The starting design was a 74-residue helical minibinder, modelled with its third and fourth helices lying against a DUF3144 domain-containing protein from Rhodospirillales.

Target sequence: MTVGQRRTDDTAGVLPPQEGLANLRSELLLTLPRLLNRAMQGYSRFAAGCPPDDPKGFVAYQAGCRAALSHVQLLVKLAHWARANGLDEPPEFDADRLDGLIREAEDALRNETIDDQ

Starting binder sequence: SSLEEYVRALRSIEDPQEVVDAGRDALAAMKRSGASREEIDEFQVEVLLPLLERIDDPEEFDRAALRVHEEARA

Co-folded model of the target and the binder:
């Protein structure tokens, strides 16, 4: 797959029109930095709360952190999908901001998994 | 809220095709109720498209995402 997109020359209704996908990818790239930032702020707000000292409370706290990050992870997958072909990046797209948010999210997921044990 | 309840219902659907169909119905209902373009776009991007990521087949994901997007834009 040389263009970062599945083959689109099949018109039998199995493959979506390239224009519609390009429009969706561009719209995502403009929207996702805001939505991903909002999701990361939600995670940070939860994680910055009072972590309990008791073992049961701490397990619930970690489960909440993981739940908040699972939504973030899905937005990150969408971001990678939107950038896959490289041709749909609108000029207003702030790639540095999105990449920073993705890195922050991936670091947080890695730290949560390591801290479990 | 009714939005949270609706999201919970969508999340319980295991078949991605049913997610698309229910999501398109939800978008149509939001439009009939006077939801703003921004509310519709946010529902599409924050709720519906992430649920479609359960789809393993990239061609199936693209097709499903497009069906949702087309309803959101209409």
């Amino acid at each position: 797959m040389t263009v970062g997109q599945r083959r689109t020359d099949d018109t039998a209704g199995v493959l979506p029109p390239q224009e519609g996908l390009a429009n969706l990818r561009s719209e995502l790239l403009l929207t996702l930095p805001r939505l991903l930032n909002r999701a990361m702020q939600g995670y940070s707000r939860f994680a910055a709360g009072c972590p309990p000292d008791d073992p049961k409370g701490f397990v619930a706290y970690q489960a909440g952190c993981r739940a908040a990050l699972s939504h973030v992870q899905l937005l990150v997958k969408l971001a990678h999908w939107a950038r896959a072909n490289g041709l749909d990046e609108p000029p207003e797209f702030d790639a540095d901001r999105l990449d920073g948010l993705i890195r922050e999210a991936e670091d947080a997921l890695r730290n949560e998994t390591i801290d479990d044990q | 809220s009714s939005l949270e309840e609706y999201v919970r219902a969508l999340r319980s659907i295991e078949d991605p095709q049913e997610v698309v169909d229910a999501g398109r119905d939800a978008l149509a209902a939001m439009k009939r109720s006077g939801a703003s373009r921004e509310e519709i776009d946010e529902f599409q991007v924050e709720v519906l498209l992430p649920l479609l990521e359960r789809i393993d087949d990239p061609e199936e994901f693209d097709r499903a995402a497009l069906r949702v997007h087309e309803e959101a834009r209409a």

On binder helix 3, Val45, Leu49 and Pro50 covered the target's Leu28, Leu35, Leu74 and Leu78, while Glu42 and Glu46 met a basic patch formed by target Arg34 and Arg38. Helix 4 lay against target residues between Pro17 and Leu24 and also reached Trp81. All structures, and every gain, loss or preservation of binding described here, were computed rather than measured.

## Positions 41 and 44

The first mutant carried arginine in place of Asp41, which sat near the like-charged target Glu27, and phenylalanine in place of Gln44, which grazed target Leu24. Predicted affinity fell sharply. No reliable complex emerged; arginine should have complemented the glutamate, so added bulk may have been responsible.

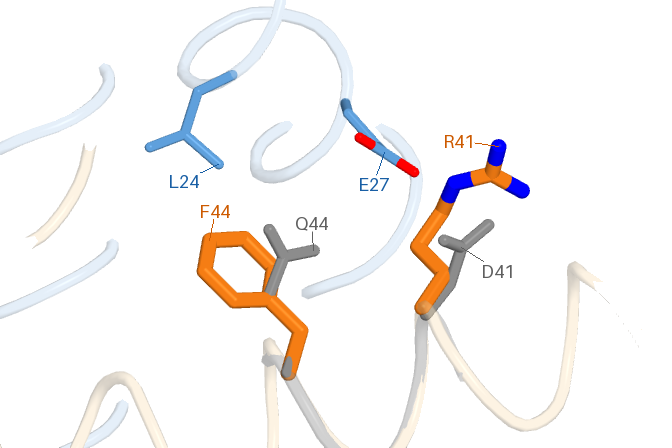
Arg41 and Phe44 (orange) are overlaid on the starting pose, with the old side chains in gray and target Leu24 and Glu27 in blue. The close-ups each come from a single predicted structure, whose polar contacts are dashed; the text counts only contacts that most of the models share.

## Aspartates at 49 and 53

Aspartate stood in place of both Leu49, which contacted target Leu28 and Leu78, and Glu53, which lay along target Leu74, Lys77 and Leu78. The pair was computed to be highly unfavorable. The binder could not be placed with confidence, plausibly because burying a carboxylate among leucines is costly.

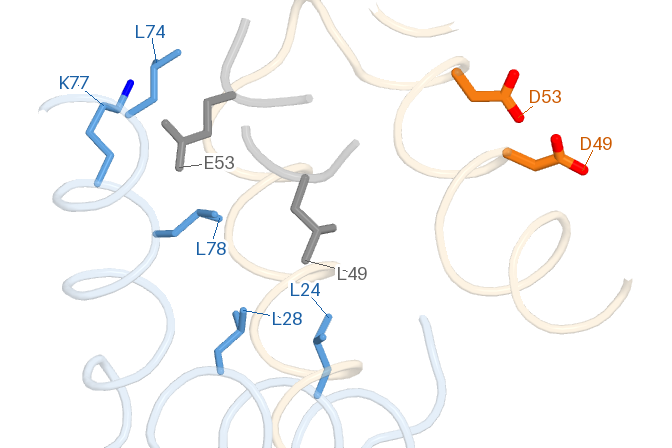
Asp49 and Asp53 are superposed on the starting pose near target Leu28, Leu74, Lys77 and Leu78.

## Isoleucine 49 and glutamine 53

Facing the same target residues, this mutant had isoleucine in place of Leu49 and glutamine in place of Glu53. The modelled interface deteriorated severely, leaving no dependable pose. Isoleucine is also hydrophobic but branches nearer the backbone, so shape may have mattered.

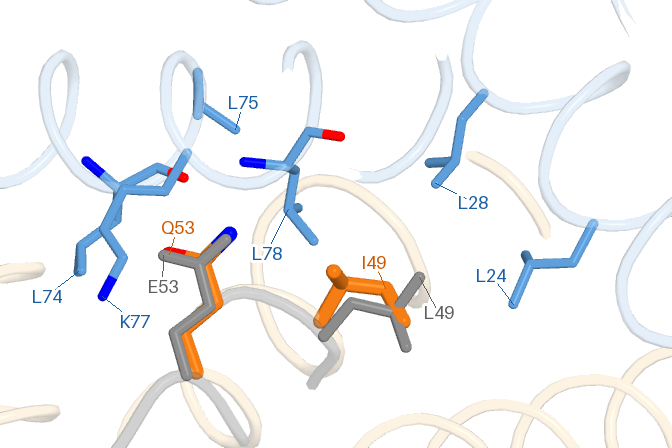
Ile49 and Gln53 are overlaid on the starting pose near target Leu28, Leu74, Lys77 and Leu78.

## Positions 42 and 65

Arginine was put in place of Glu42, which formed salt bridges with target Arg34 and Arg38 and touched Leu35, and glycine in place of Ala65, which brushed target Leu24. Predicted affinity dropped steeply. The pose became uncertain, perhaps because the arginines repelled one another or glycine loosened helix 4.

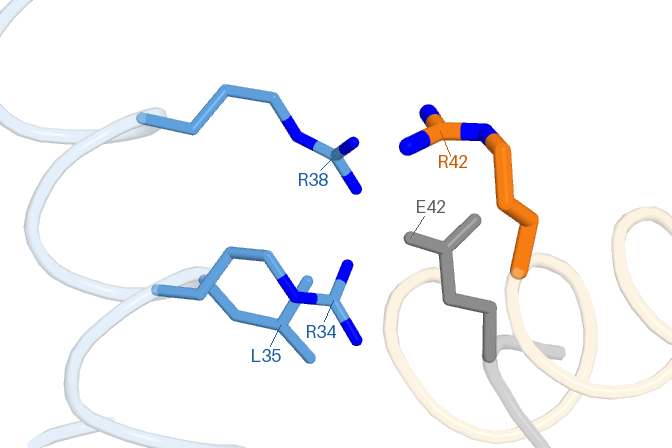
Arg42 is overlaid on the starting pose beside target Arg34, Leu35 and Arg38.

## Positions 42 and 66

Arginine in place of the salt-bridging Glu42 was next combined with alanine in place of Leu66, which covered target Pro17 and Gly20. This was computed to be strongly unfavorable. No convincing complex formed, and lost hydrophobic cover may have compounded charge repulsion.

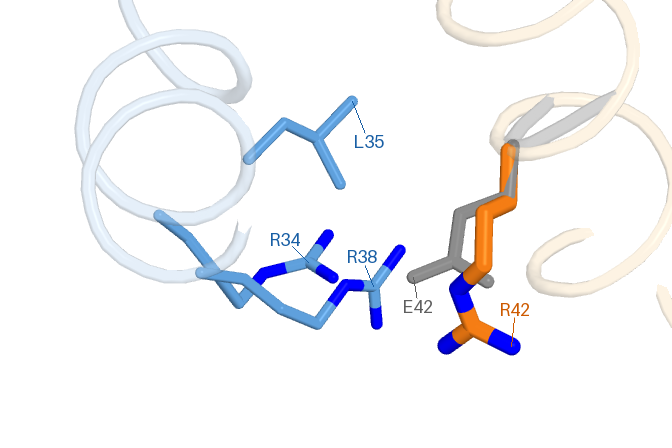
Target Arg34, Leu35 and Arg38 appear with Arg42, superposed on the starting pose.

## Positions 42 and 63

Isoleucine in place of Glu42, at the target's basic patch, accompanied lysine in place of Arg63, which had no stable target contact. The modelled interface deteriorated greatly, and its geometry was unresolved. A bulky nonpolar group probably suited the target's arginines poorly.

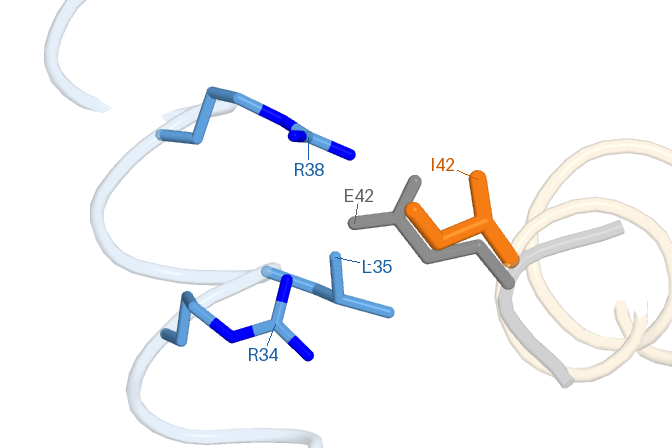
Ile42 is overlaid on the starting pose near target Arg34, Leu35 and Arg38.

## Positions 53 and 65

This mutant had isoleucine in place of Glu53, which touched target Leu74, Lys77 and Leu78, and lysine in place of Ala65, at the edge of target Leu24. A large fall in predicted affinity followed. No trustworthy pose was available, though a long, charged lysine may have been hard to accommodate near that leucine.

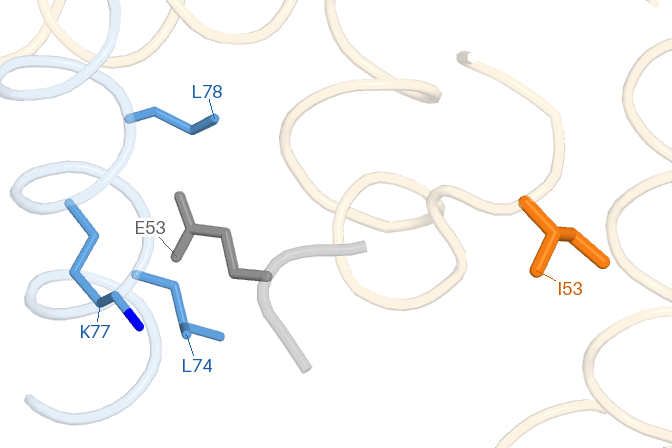
Ile53 is superposed on the starting pose beside target Leu74, Lys77 and Leu78.

## Positions 63 and 70

Tryptophan in place of Arg63 and tyrosine in place of Glu70 altered two helix 4 residues with no lasting target contact. Predicted affinity fell far below that of the start. The binder lost its defined placement, which the original contacts did not explain.

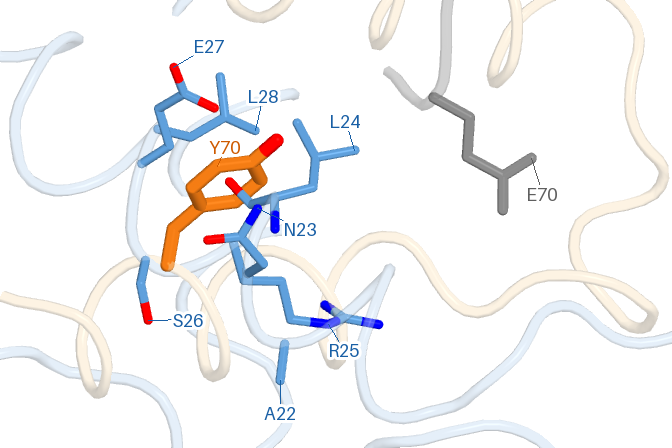
Tyr70 is overlaid on the starting pose with target residues Ala22 to Leu28.

## Positions 42 and 49

Aspartate was put in place of Glu42, the partner of target Arg34 and Arg38, and tyrosine in place of Leu49, which rested on target Leu28 and Leu78. The combination was computed to be very unfavorable and gave no reliable pose. Since aspartate kept the charge, the large phenol ring seemed the likelier cause.

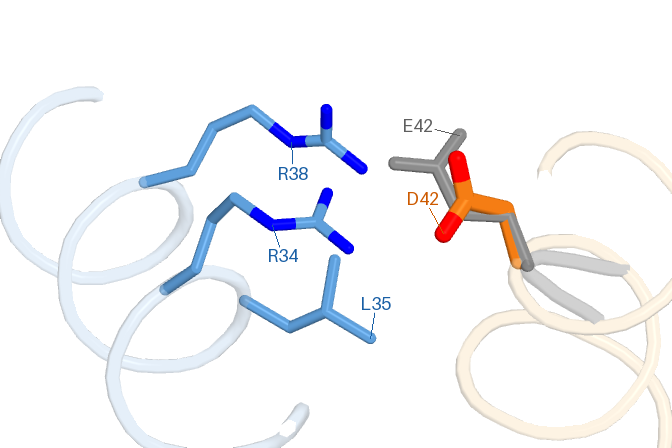
Asp42 is superposed on the starting pose near target Arg34, Leu35 and Arg38.

## Positions 42 and 72

Arginine in place of Glu42, opposite the target's arginines, was paired with valine in place of Ala72, which lacked a steady target partner. The modelled interface deteriorated sharply, with no settled arrangement. A shared result for all three Arg42 mutants pointed toward repulsion, although none isolated that substitution.

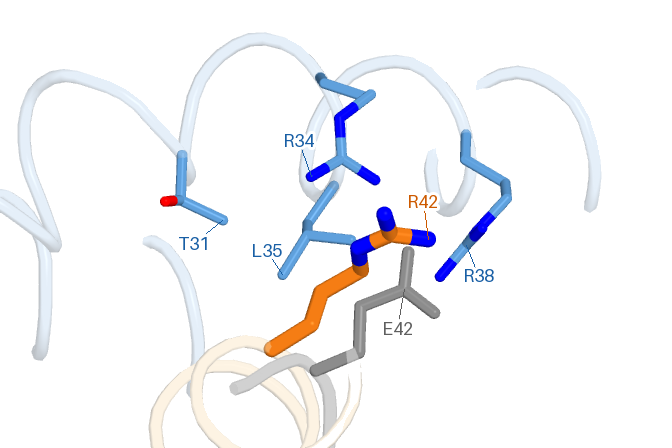
Arg42 is overlaid on the starting pose with target Thr31, Arg34, Leu35 and Arg38.

## Positions 49 and 59

Arginine stood in place of both Leu49, which contacted target Leu28 and Leu78, and Glu59, which had no consistent target contact. Predicted affinity fell heavily, so the starting design remained the current lead. No credible complex was found, consistent with the target's leucines disfavoring a buried charge of either sign.

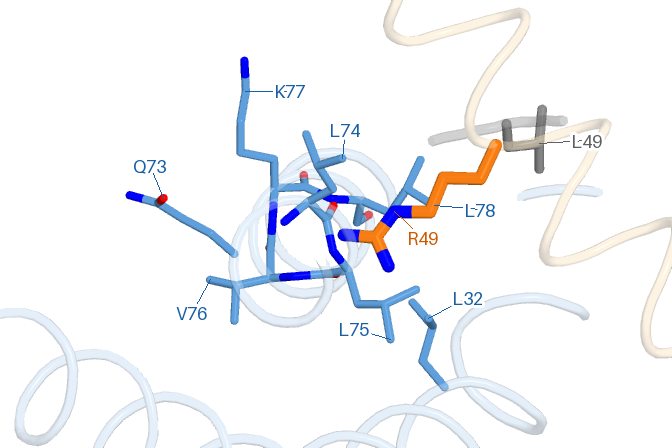
Arg49 is superposed on the starting pose near target Leu32, Leu74, Leu75 and Leu78.

## Positions 42 and 53

Aspartate in place of Glu42, at the target's basic patch, was combined with glutamine in place of Glu53, along target Leu74, Lys77 and Leu78. Predicted affinity rose greatly, and this mutant became the current lead.

Asp42 kept both salt bridges and the contact with target Leu35, Gln53 touched only target Lys77, and binder Val45 gained target Leu32. The shorter acid may have let helix 3 settle closer, but neither substitution could be credited alone. Each had earlier fared badly alongside a replacement of Leu49, which now cast suspicion on Ile49 and Tyr49.

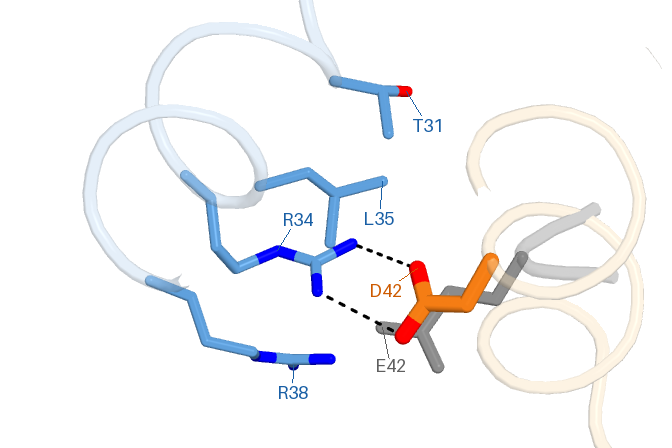
Asp42 is shown with target Thr31, Arg34, Leu35 and Arg38.

## Positions 62 and 66

The current lead received glutamate in place of Asp62, which touched target Leu21 and hydrogen-bonded to Trp81, and isoleucine in place of Leu66, over target Pro17 and Gly20. The modelled interface deteriorated drastically. No firm pose remained, suggesting that side-chain length or branching mattered here even when chemistry was conserved.

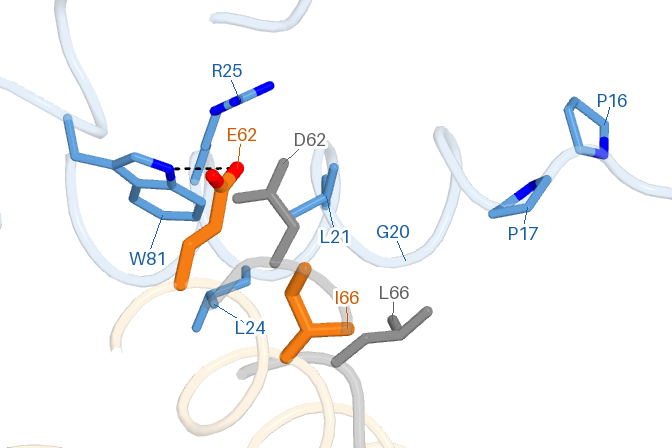
Glu62 and Ile66 appear with target Pro17, Gly20, Leu21 and Trp81.

## Positions 45 and 69

Threonine was put in place of Val45, which nestled among target Leu28, Leu32 and Leu35, and methionine in place of His69, which hydrogen-bonded to target Asn23 and touched Leu24. These were computed to be highly unfavorable. The complex was poorly defined, perhaps because a hydroxyl entered a nonpolar site or the hydrogen bond was lost.

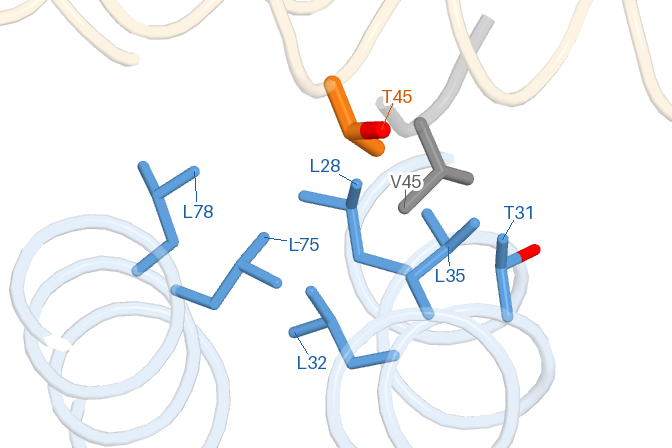
Thr45 is shown with target Leu28, Thr31, Leu32 and Leu35.

## Positions 1 and 50

This mutant carried proline in place of Ser1, which had no regular target contact, and isoleucine in place of Pro50, which touched target Leu74. The modelled interface improved, and both substitutions joined Asp42 and Gln53 in the current lead.

Neither new residue held a steady target contact. However, binder Leu48 now met target Leu24 and Leu28, and Glu46 hydrogen-bonded to target His71 while leaving Leu35 and Arg38. Binder Val45 lost target Leu28. Proline lacks the backbone hydrogen needed within a helix, so its removal may have regularized and reseated helix 3, although this was not tested alone.

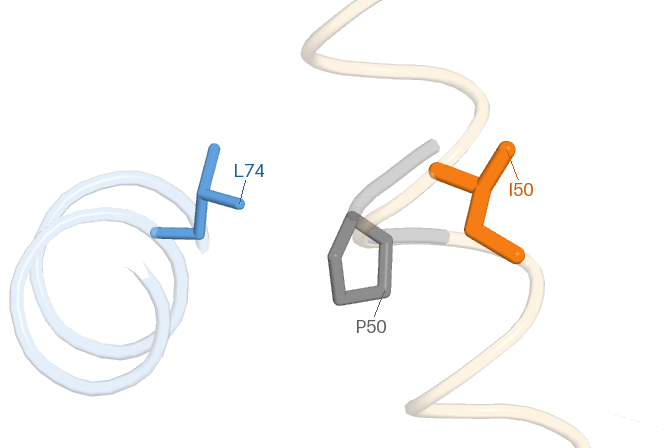
Ile50 is shown with target Leu74.

## Positions 42 and 46

Threonine stood in place of Asp42, which paired with target Arg34 and Arg38, and asparagine in place of Glu46, which hydrogen-bonded to target His71. Predicted affinity was essentially unchanged, and the current lead was kept. Thr42 only grazed target Arg34 and Leu35, and Asn46 scarcely reached His71. The salt bridges thus appeared dispensable in this background, at least with small polar replacements.

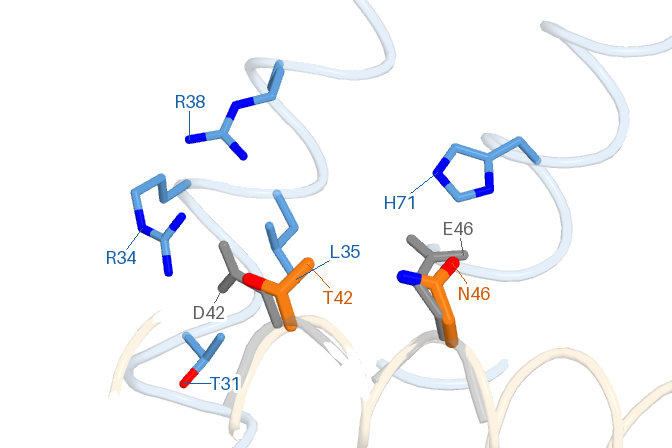
Thr42 and Asn46 appear with target Arg34, Leu35, Arg38 and His71.

## Positions 44 and 69

Methionine in place of Gln44, which brushed target Leu24, accompanied serine in place of His69, which rested on that same leucine. The pair was computed to be about neutral and was not retained. Both new residues contacted Leu24, perhaps offsetting the loss of binder Arg37's salt bridge to target Glu27 and Val45's contact with target Leu32.

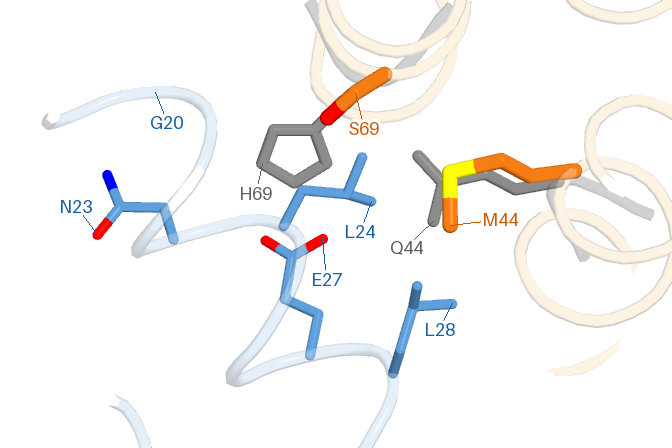
Met44 and Ser69 are shown with target Asn23, Leu24 and Glu27.

## Positions 49 and 66

Phenylalanine was put in place of Leu49, by now against target Leu74, Leu75 and Leu78, and valine in place of Leu66, over target Pro17 and Gly20. Predicted affinity fell, and the mutant was set aside. Phe49 exchanged target Leu78 for His71, and Val66 moved to target Leu21. Binder His69 gained target Asn23 and Glu27, while Arg37 lost target Glu27 and Val45 lost target Leu32. The altered sizes probably shifted the binder into a poorer fit.

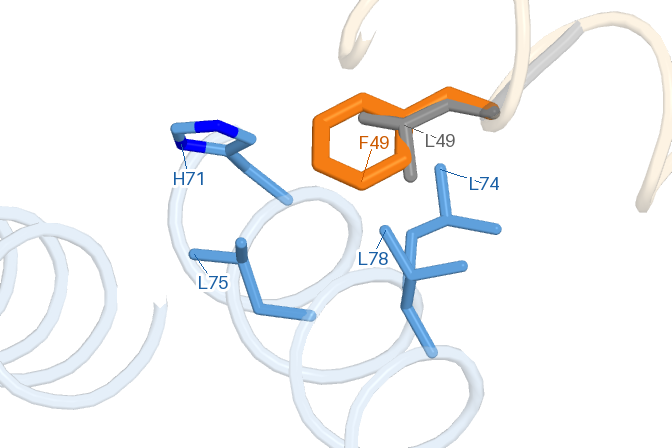
Phe49 appears with target His71, Leu74, Leu75 and Leu78, with the previous binder laid onto the new pose.

## Positions 3 and 72

Phenylalanine in place of Leu3 and asparagine in place of Ala72 changed residues without stable target contacts. Predicted affinity held roughly level, and neither was adopted. The new residues also lacked steady partners, and binder Arg37 and Val45 lost target Glu27 and Leu32, respectively, at little apparent cost.

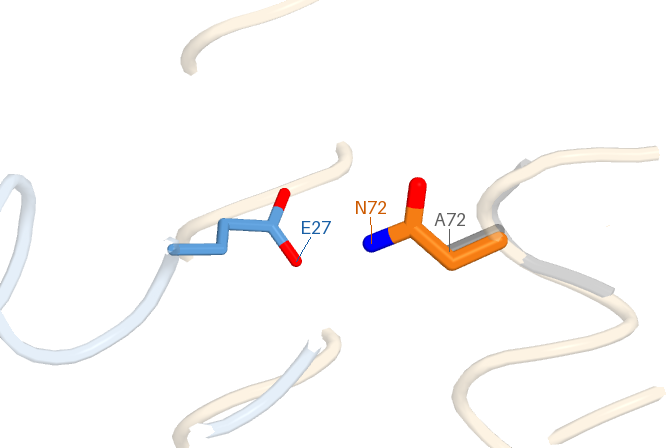
Asn72 is shown with target Glu27.

## The resulting design

The best design carried Pro1, Asp42, Ile50 and Gln53, and had a confidently modelled interface and a predicted affinity far above that of the start.

Final binder sequence: PSLEEYVRALRSIEDPQEVVDAGRDALAAMKRSGASREEIDDFQVEVLLILLQRIDDPEEFDRAALRVHEEARA

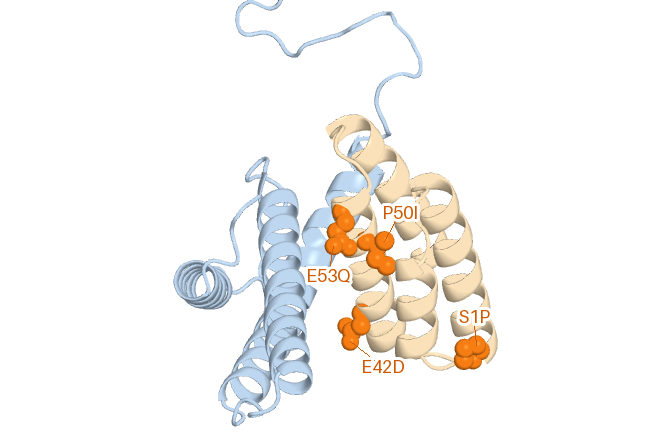
The final complex is shown with the target in pale blue, the binder in pale orange and side chains that differ from the start as orange spheres.

The predictions favored a binder whose helix 3 laid aliphatic side chains, Val45, Leu48, Leu49 and Leu52, along the target's leucines, probably helped by the absence of proline at position 50. Leucine appeared best at 49, since every mutant with a charged, aromatic or β-branched residue there lost predicted affinity. Opposite target Arg34 and Arg38, position 42 suited a short polar residue, with aspartate retained and threonine tolerated.

On helix 4, the models favored keeping Phe61 and Asp62 against target Trp81 and Leu66 over target Pro17 and Gly20. They argued against arginine or isoleucine at 42 and, more tentatively, a hydroxyl at 45 or changes in length and branching at 62 and 66. Because substitutions always came in pairs, each of these single-position preferences remained an inference.